The target is a hemerythrin family protein from a Rhodocyclaceae bacterium, and the sequence used may be a single domain of it.

Target sequence: MPLIEWNASMATGHMEIDAQHTVLVAILNRLHDSIQAGEGEATTALVLKELIEYTRYHFRSEEALMVHIPSEVAQAHKNNHARLIQQVREFEAQCERGEIHPSELLDFLKDWLLLHITGTDKQLASALNKERQPA

The site was a mostly helical surface running from N80 to Q123. It mixed hydrophobic residues (F91, I100, F108, L115) with charged ones (R83, E104, D107, D111).

The binder was a nanobody, numbered sequentially along its chain rather than by an antibody scheme.

Starting binder: EVQLVESGGGLVQAGGSLRLSCAASGFILEIFSTYWYRQAPGKEREWVAAISSSGSTLYADSVKGRFTISRDNSKNTVYLQMNSLKPEDTAVYYCNVFALDEDGGAGDYWGQGTQVTVSS

The two are predicted to dock like this:
Amino acid sequence: MPLIEWNASMATGHMEIDAQHTVLVAILNRLHDSIQAGEGEATTALVLKELIEYTRYHFRSEEALMVHIPSEVAQAHKNNHARLIQQVREFEAQCERGEIHPSELLDFLKDWLLLHITGTDKQLASALNKERQPA
Amino acid sequence: EVQLVESGGGLVQAGGSLRLSCAASGFILEIFSTYWYRQAPGKEREWVAAISSSGSTLYADSVKGRFTISRDNSKNTVYLQMNSLKPEDTAVYYCNVFALDEDGGAGDYWGQGTQVTVSS
Repeated sequence: MPLIEWNASMATGHMEIDAQHTVLVAILNRLHDSIQAGEGEATTALVLKELIEYTRYHFRSEEALMVHIPSEVAQAHKNNHARLIQQVREFEAQCERGEIHPSELLDFLKDWLLLHITGTDKQLASALNKERQPA
Repeated sequence: EVQLVESGGGLVQAGGSLRLSCAASGFILEIFSTYWYRQAPGKEREWVAAISSSGSTLYADSVKGRFTISRDNSKNTVYLQMNSLKPEDTAVYYCNVFALDEDGGAGDYWGQGTQVTVSS
């Protein structure tokens, strides 16, 4: 069973954001599968690194789209991105030192990324769609 | 309406203990991650501890082994048990939840904070 099952209610209506969200969910599920299968610390660490790197890429893609929305909304979104990245760096370091298990980090990433996919990025997609519509 | 109210702060001597509470209304804490932050005078607000929806816990290096975060779902309250307190722990402690509001918008919710002062 996947940790997160993609469904239509998760779609933001923005094609590129939605495509990247499906990739994020796939990598998150792959991390879950690696842990459940007991694939070993080195393999699980590589999948975790892939998830974190793709998350950074996804955030950069979203920030590039924000040139068309009000600066206060854009800045709030960027601040939320920066806060997650800072926290994930600390969590990853603890995991590399063997102080926490990757499954504990997965729980936080799931909570946070799912909220971003279903809430924050829907707000962004909605703002982008309003920018394109004539008065 | 979402509200977070911290309590349990105060003055304590080094080596002592305090238990902070973060009571929530307007949403169920169990379905989100909850965070404790602190801010000392003249410093940036820093993360202290977190508890996930599934109950996993994480701690900043500076407090690991001394602080314990927990959640009581029946009281919709998150706690921070602080042991072996040091003067460096003196700060205003904030409860934080990043949650989805009823309109589908994500938002940061913060309490007003509770002061912890550790005397040497």

All structures and outcomes here were computed, so they are plausible predictions that no experiment has checked. Mutations were always in the binder, and each variant was compared with its parent, the best design up to that point.

## Variant 1: L58D+G105Q

L58D+G105Q was predicted to be very harmful, and no reliable binding pose emerged. L58 in CDR2 had rested against the target's F91, I100 and F108, whereas G105 in CDR3 only grazed target Q123. Placing a charge in that hydrophobic patch was the likelier cause, although the two mutations were not separated.

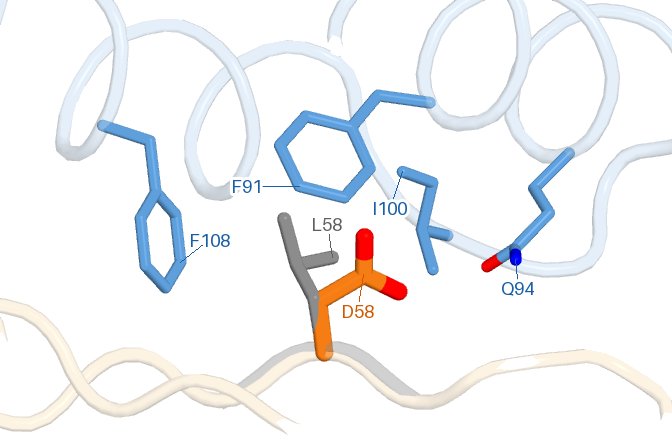
L58D, with the variant laid onto the parent's pose near target F91, I100 and F108 (old side chain gray, new one orange, target residues blue). These views use one predicted model apiece and draw its polar contacts as dashes; a bond that most other predictions lack is treated as absent in the text.

## Variant 2: S52R+N96T

This pair scored far below the parent and could not be placed on the target with confidence. The small S52 in CDR2 had fitted against target D107 and F108, where arginine may have lacked room despite its complementary charge. N96 in CDR3 had only brushed target R83, but its replacement could also have mattered.

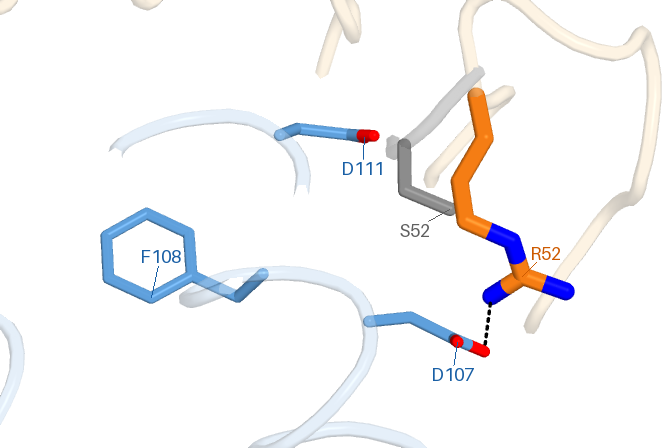
S52R beside target D107, F108 and D111.

## Variant 3: L58F

L58F was predicted to be neutral. Phenylalanine kept the leucine's contacts and also reached target E104 and L105. However, binder A50 and S52 lost contact with target F108, and binder Y37 lost its hydrogen bond to target Q87. These losses may have offset the gains, and the parent was retained.

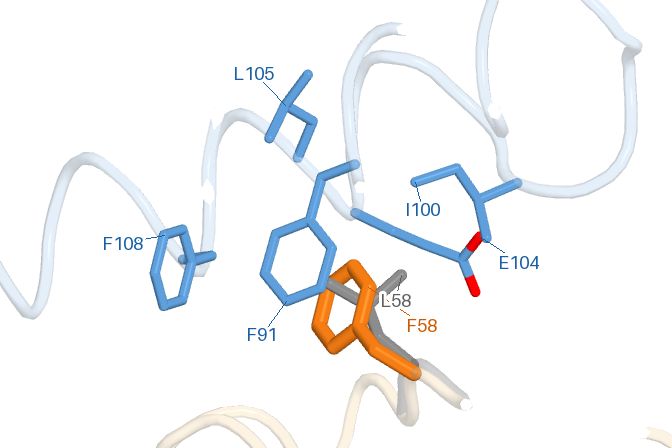
L58F among target F91, I100, E104, L105 and F108.

## Variant 4: Y59I

Predicted binding was essentially unchanged by Y59I, which was not kept. This CDR2 residue hydrogen-bonded to target Q94 through its backbone, and isoleucine did the same. A main-chain contact often tolerates a change of side chain.

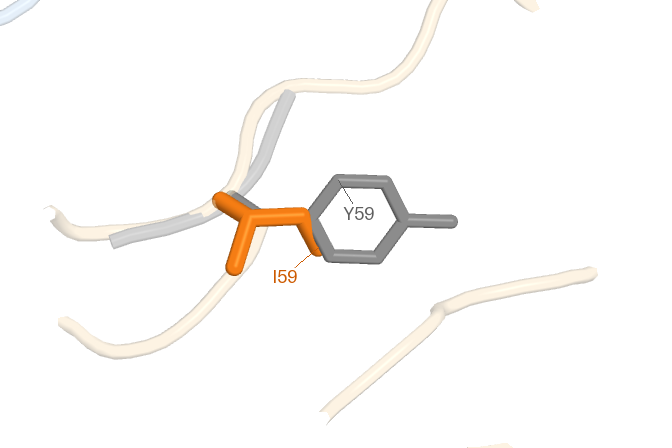
Y59I, with no target residue close enough to be drawn.

## Variant 5: F98L+G105R

F98L+G105R improved predicted binding and became the new parent. In CDR3, F98 had contacted target N80, W112 and L115, while leucine retained only L115. R105, like the glycine before it, merely grazed target Q123. The contacts did not explain the gain, and neither mutation could be credited alone.

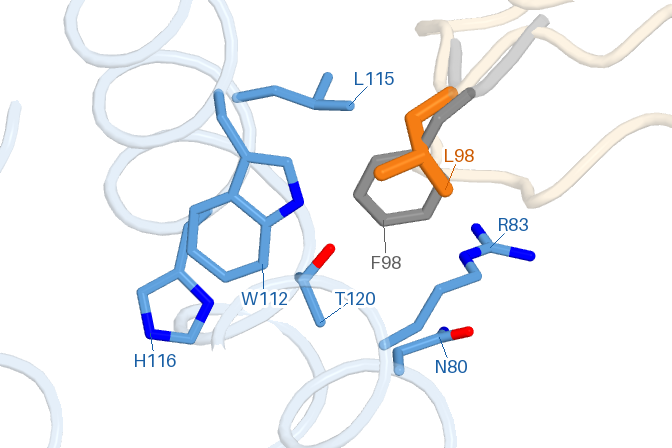
F98L near target N80, R83, W112 and L115.

## Variant 6: S53G

S53G was predicted to destabilize the complex and was discarded. S53 in CDR2 had hydrogen-bonded to target D111 through both its backbone and its side chain, and glycine kept only the backbone bond. A hydroxyl suits a carboxylate well, so its loss probably outweighed new contacts from binder F32 and A106 to target L115.

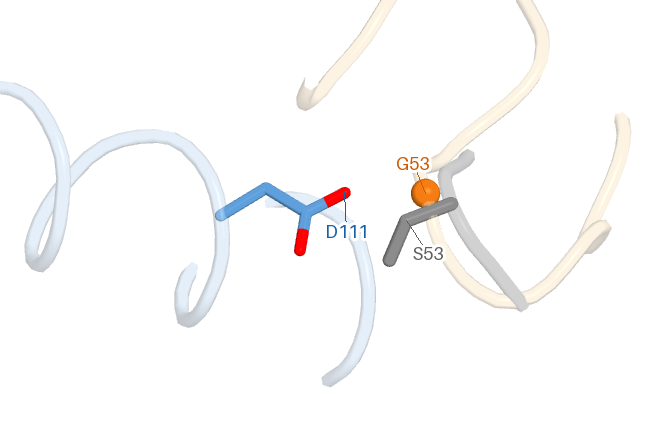
S53G next to target D111.

## Variant 7: N96Y+R105K

Predicted binding was greatly reduced by N96Y+R105K. Tyrosine lightly touched target N80 as well as R83, and lysine stayed as marginal to target Q123 as arginine had been. Binder D108 even gained a hydrogen bond to target N80. Nothing in these contacts accounted for the drop, and the parent stood.

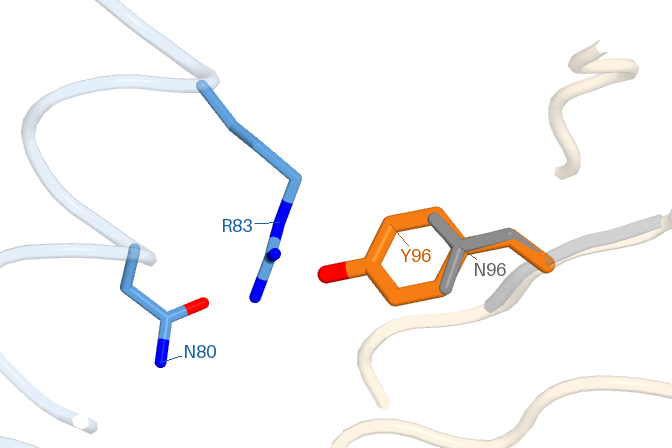
N96Y near target N80 and R83.

## Variant 8: Y35S+L100S

Y35S+L100S was predicted to be harmless but offered no advantage, so it was not adopted. Y35 in CDR1 had lain against target Q87 and F108, and serine made no lasting contact. In CDR3, shrinking L100 left only a faint touch on target L115. Neither large side chain therefore seemed essential in this parent.

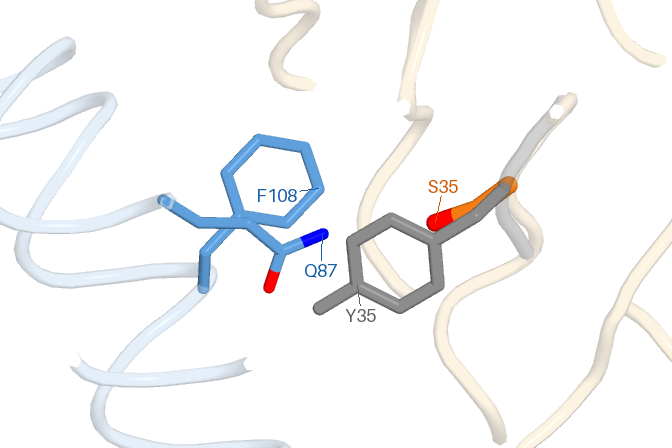
Y35S with target Q87 and F108.

## Variant 9: L98Q

L98Q was predicted to be beneficial and was carried forward. Glutamine leaned on target L115 just as leucine had, so the contacts offered no clear reason. Polar target residues N80 and R83 lay nearby, and an amide may have suited this mixed environment better than a purely hydrophobic side chain.

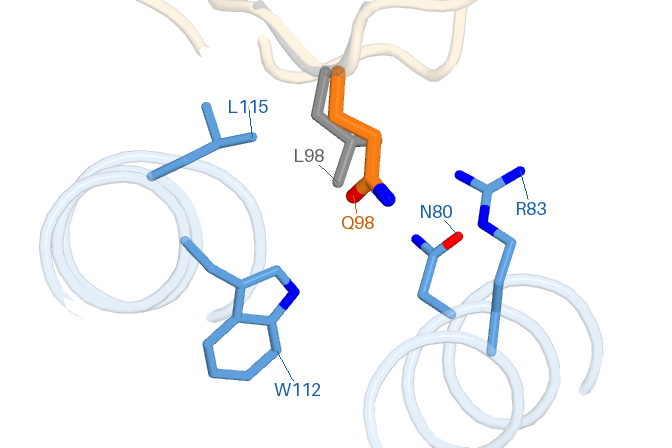
L98Q near target N80, R83, W112 and L115.

## Variant 10: S52A+A99L

S52A+A99L scored below the parent and was dropped. Alanine preserved the serine's contacts with target D107 and F108, and CDR3 position 99 stayed at the fringe of target L115. Removing a hydroxyl beside an acidic residue may have been costly, but so may the added bulk at 99. The contacts did not settle it.

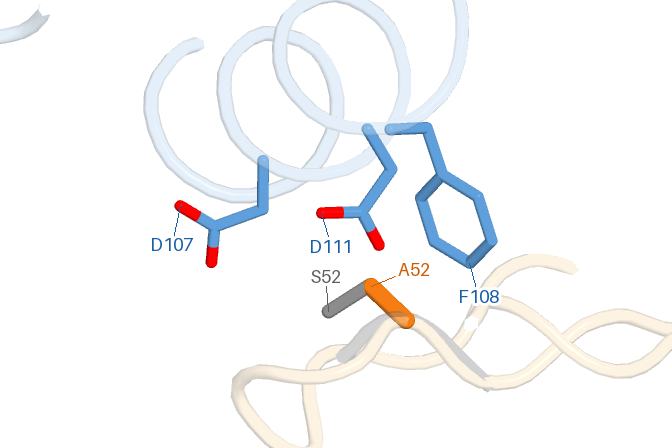
S52A beside target D107, F108 and D111.

## Variant 11: S53R+N96T

This combination was predicted to be strongly deleterious and was rejected. Arginine kept the backbone bond to target D111 and lay against that residue, but it lost the serine's side-chain hydrogen bond and brought positive charge near target K110. Both effects plausibly hurt. T96 still only brushed target R83, yet it could not be cleared, since all the variants altering N96 had fared badly.

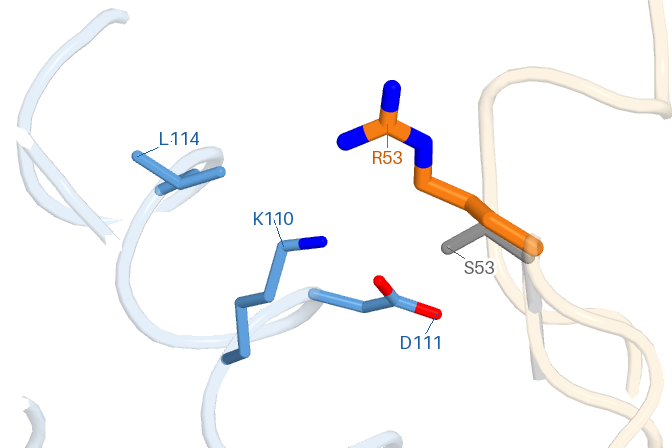
S53R near target K110, D111 and L114.

## Variant 12: A50F

With A50F, predicted binding stayed about the same, and so did the parent. Both residues at this CDR2 position contacted target F108. With the larger ring present, binder Y35 gained contact with that residue while binder S33 and S52 lost it, suggesting that the extra bulk only redistributed the packing.

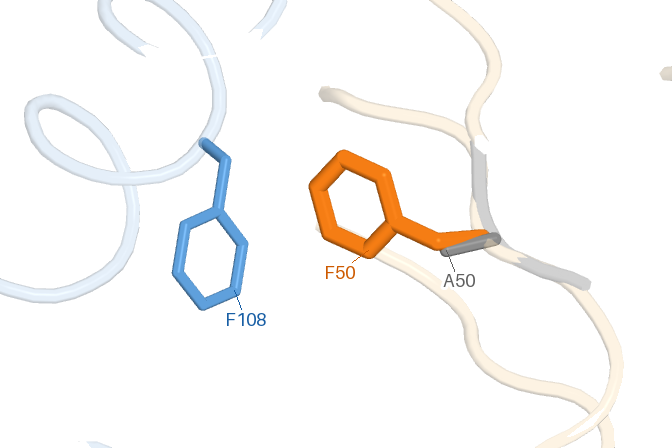
A50F against target F108.

## Variant 13: T57V+L58I

T57V+L58I was predicted to be helpful and became the parent. In CDR2, isoleucine kept the contacts with target F91, I100 and F108, while valine grazed target E104 and lost the threonine's faint contact with F108. Binder framework residue W47 gained contact with target Q87. The two hydrophobic, β-branched residues may have settled this strand more snugly, but their contributions were not separated.

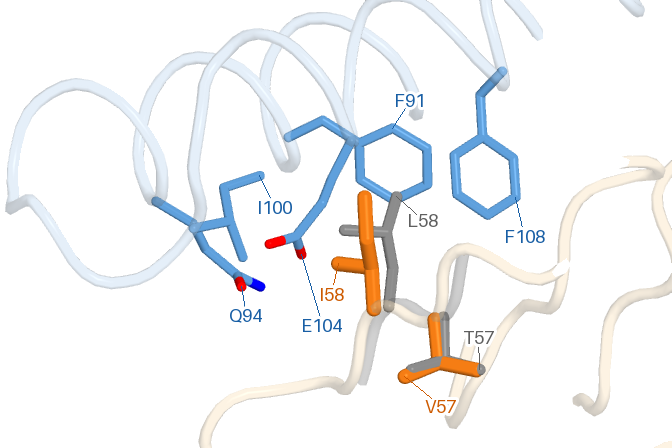
L58I and T57V near target F91, I100, E104 and F108.

## Variant 14: V57N+D108E

V57N+D108E reduced predicted binding and was set aside. Asparagine remained peripheral to target E104, and glutamate preserved the salt bridge from CDR3 to target R83. The contacts left the decline unexplained. Asparagine's weaker preference for a β-strand and glutamate's greater flexibility were both possible causes.

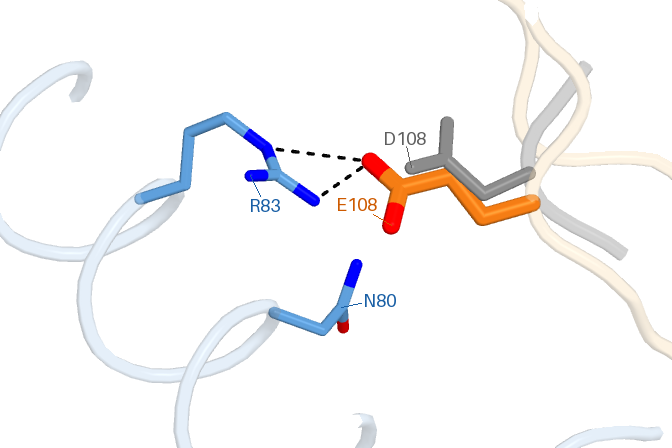
D108E near target N80 and R83.

## Variant 15: S52D+S56P

S52D+S56P was predicted to destabilize the complex severely, leaving no dependable pose. S52 had sat against target D107 and F108, while S56, also in CDR2, had contacted target E104 and hydrogen-bonded to D107. Aspartate would put negative charge beside an acidic surface, and proline would remove a hydroxyl and constrain the loop. Either could have been responsible.

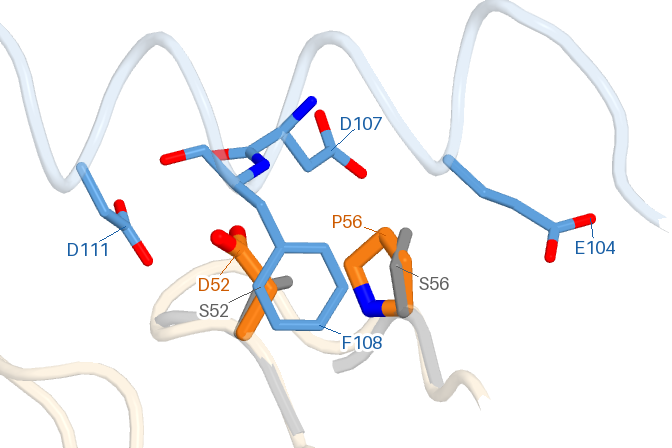
S52D and S56P, with the variant laid onto the parent's pose near target E104, D107, F108 and D111.

## The resulting design

The best design was variant 13, which carried T57V+L58I+F98Q+G105R relative to the start. It scored far above the starting binder, and its interface was modelled with confidence.

Final binder: EVQLVESGGGLVQAGGSLRLSCAASGFILEIFSTYWYRQAPGKEREWVAAISSSGSVIYADSVKGRFTISRDNSKNTVYLQMNSLKPEDTAVYYCNVQALDEDGRAGDYWGQGTQVTVSS

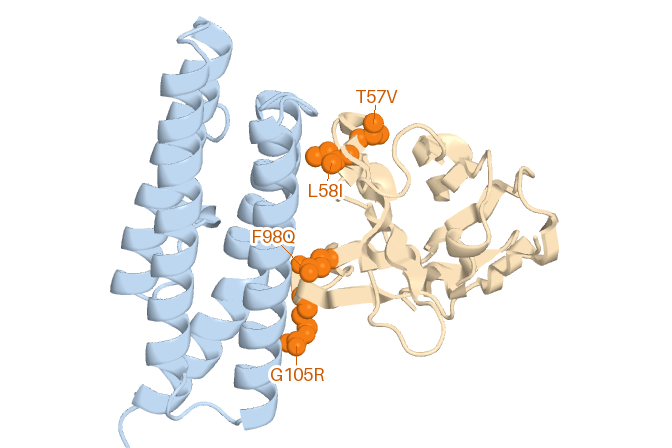
The whole final complex, with the target in pale blue, the binder in pale orange and the side chains that differ from the start as orange spheres.

## What this target wants

The predictions favor a hydrophobic side chain at binder position 58, facing the target's F91, I100 and F108. Isoleucine, alongside V57, featured in the best design, and phenylalanine did no better than leucine. Along the target's acidic E104, D107 and D111, they favor small hydroxyl-bearing residues. The clearest case was binder S53, with evidence for S52 and S56 coming only from paired mutations. At binder position 98, beside target L115, glutamine was preferred to leucine.

Other binder contacts persisted without being tested alone: S33 with target D111, S54 with D107, Y37 and W47 around Q87, D61 with R97, K64 with E99, A106 with Q123, and D108 with R83.

The predictions argue against aspartate at binder position 58, charged residues at 52 or 53, proline at 56 and replacing N96, although each was tried only alongside another mutation. Extra aromatic bulk at binder positions 50 and 58 brought no predicted benefit.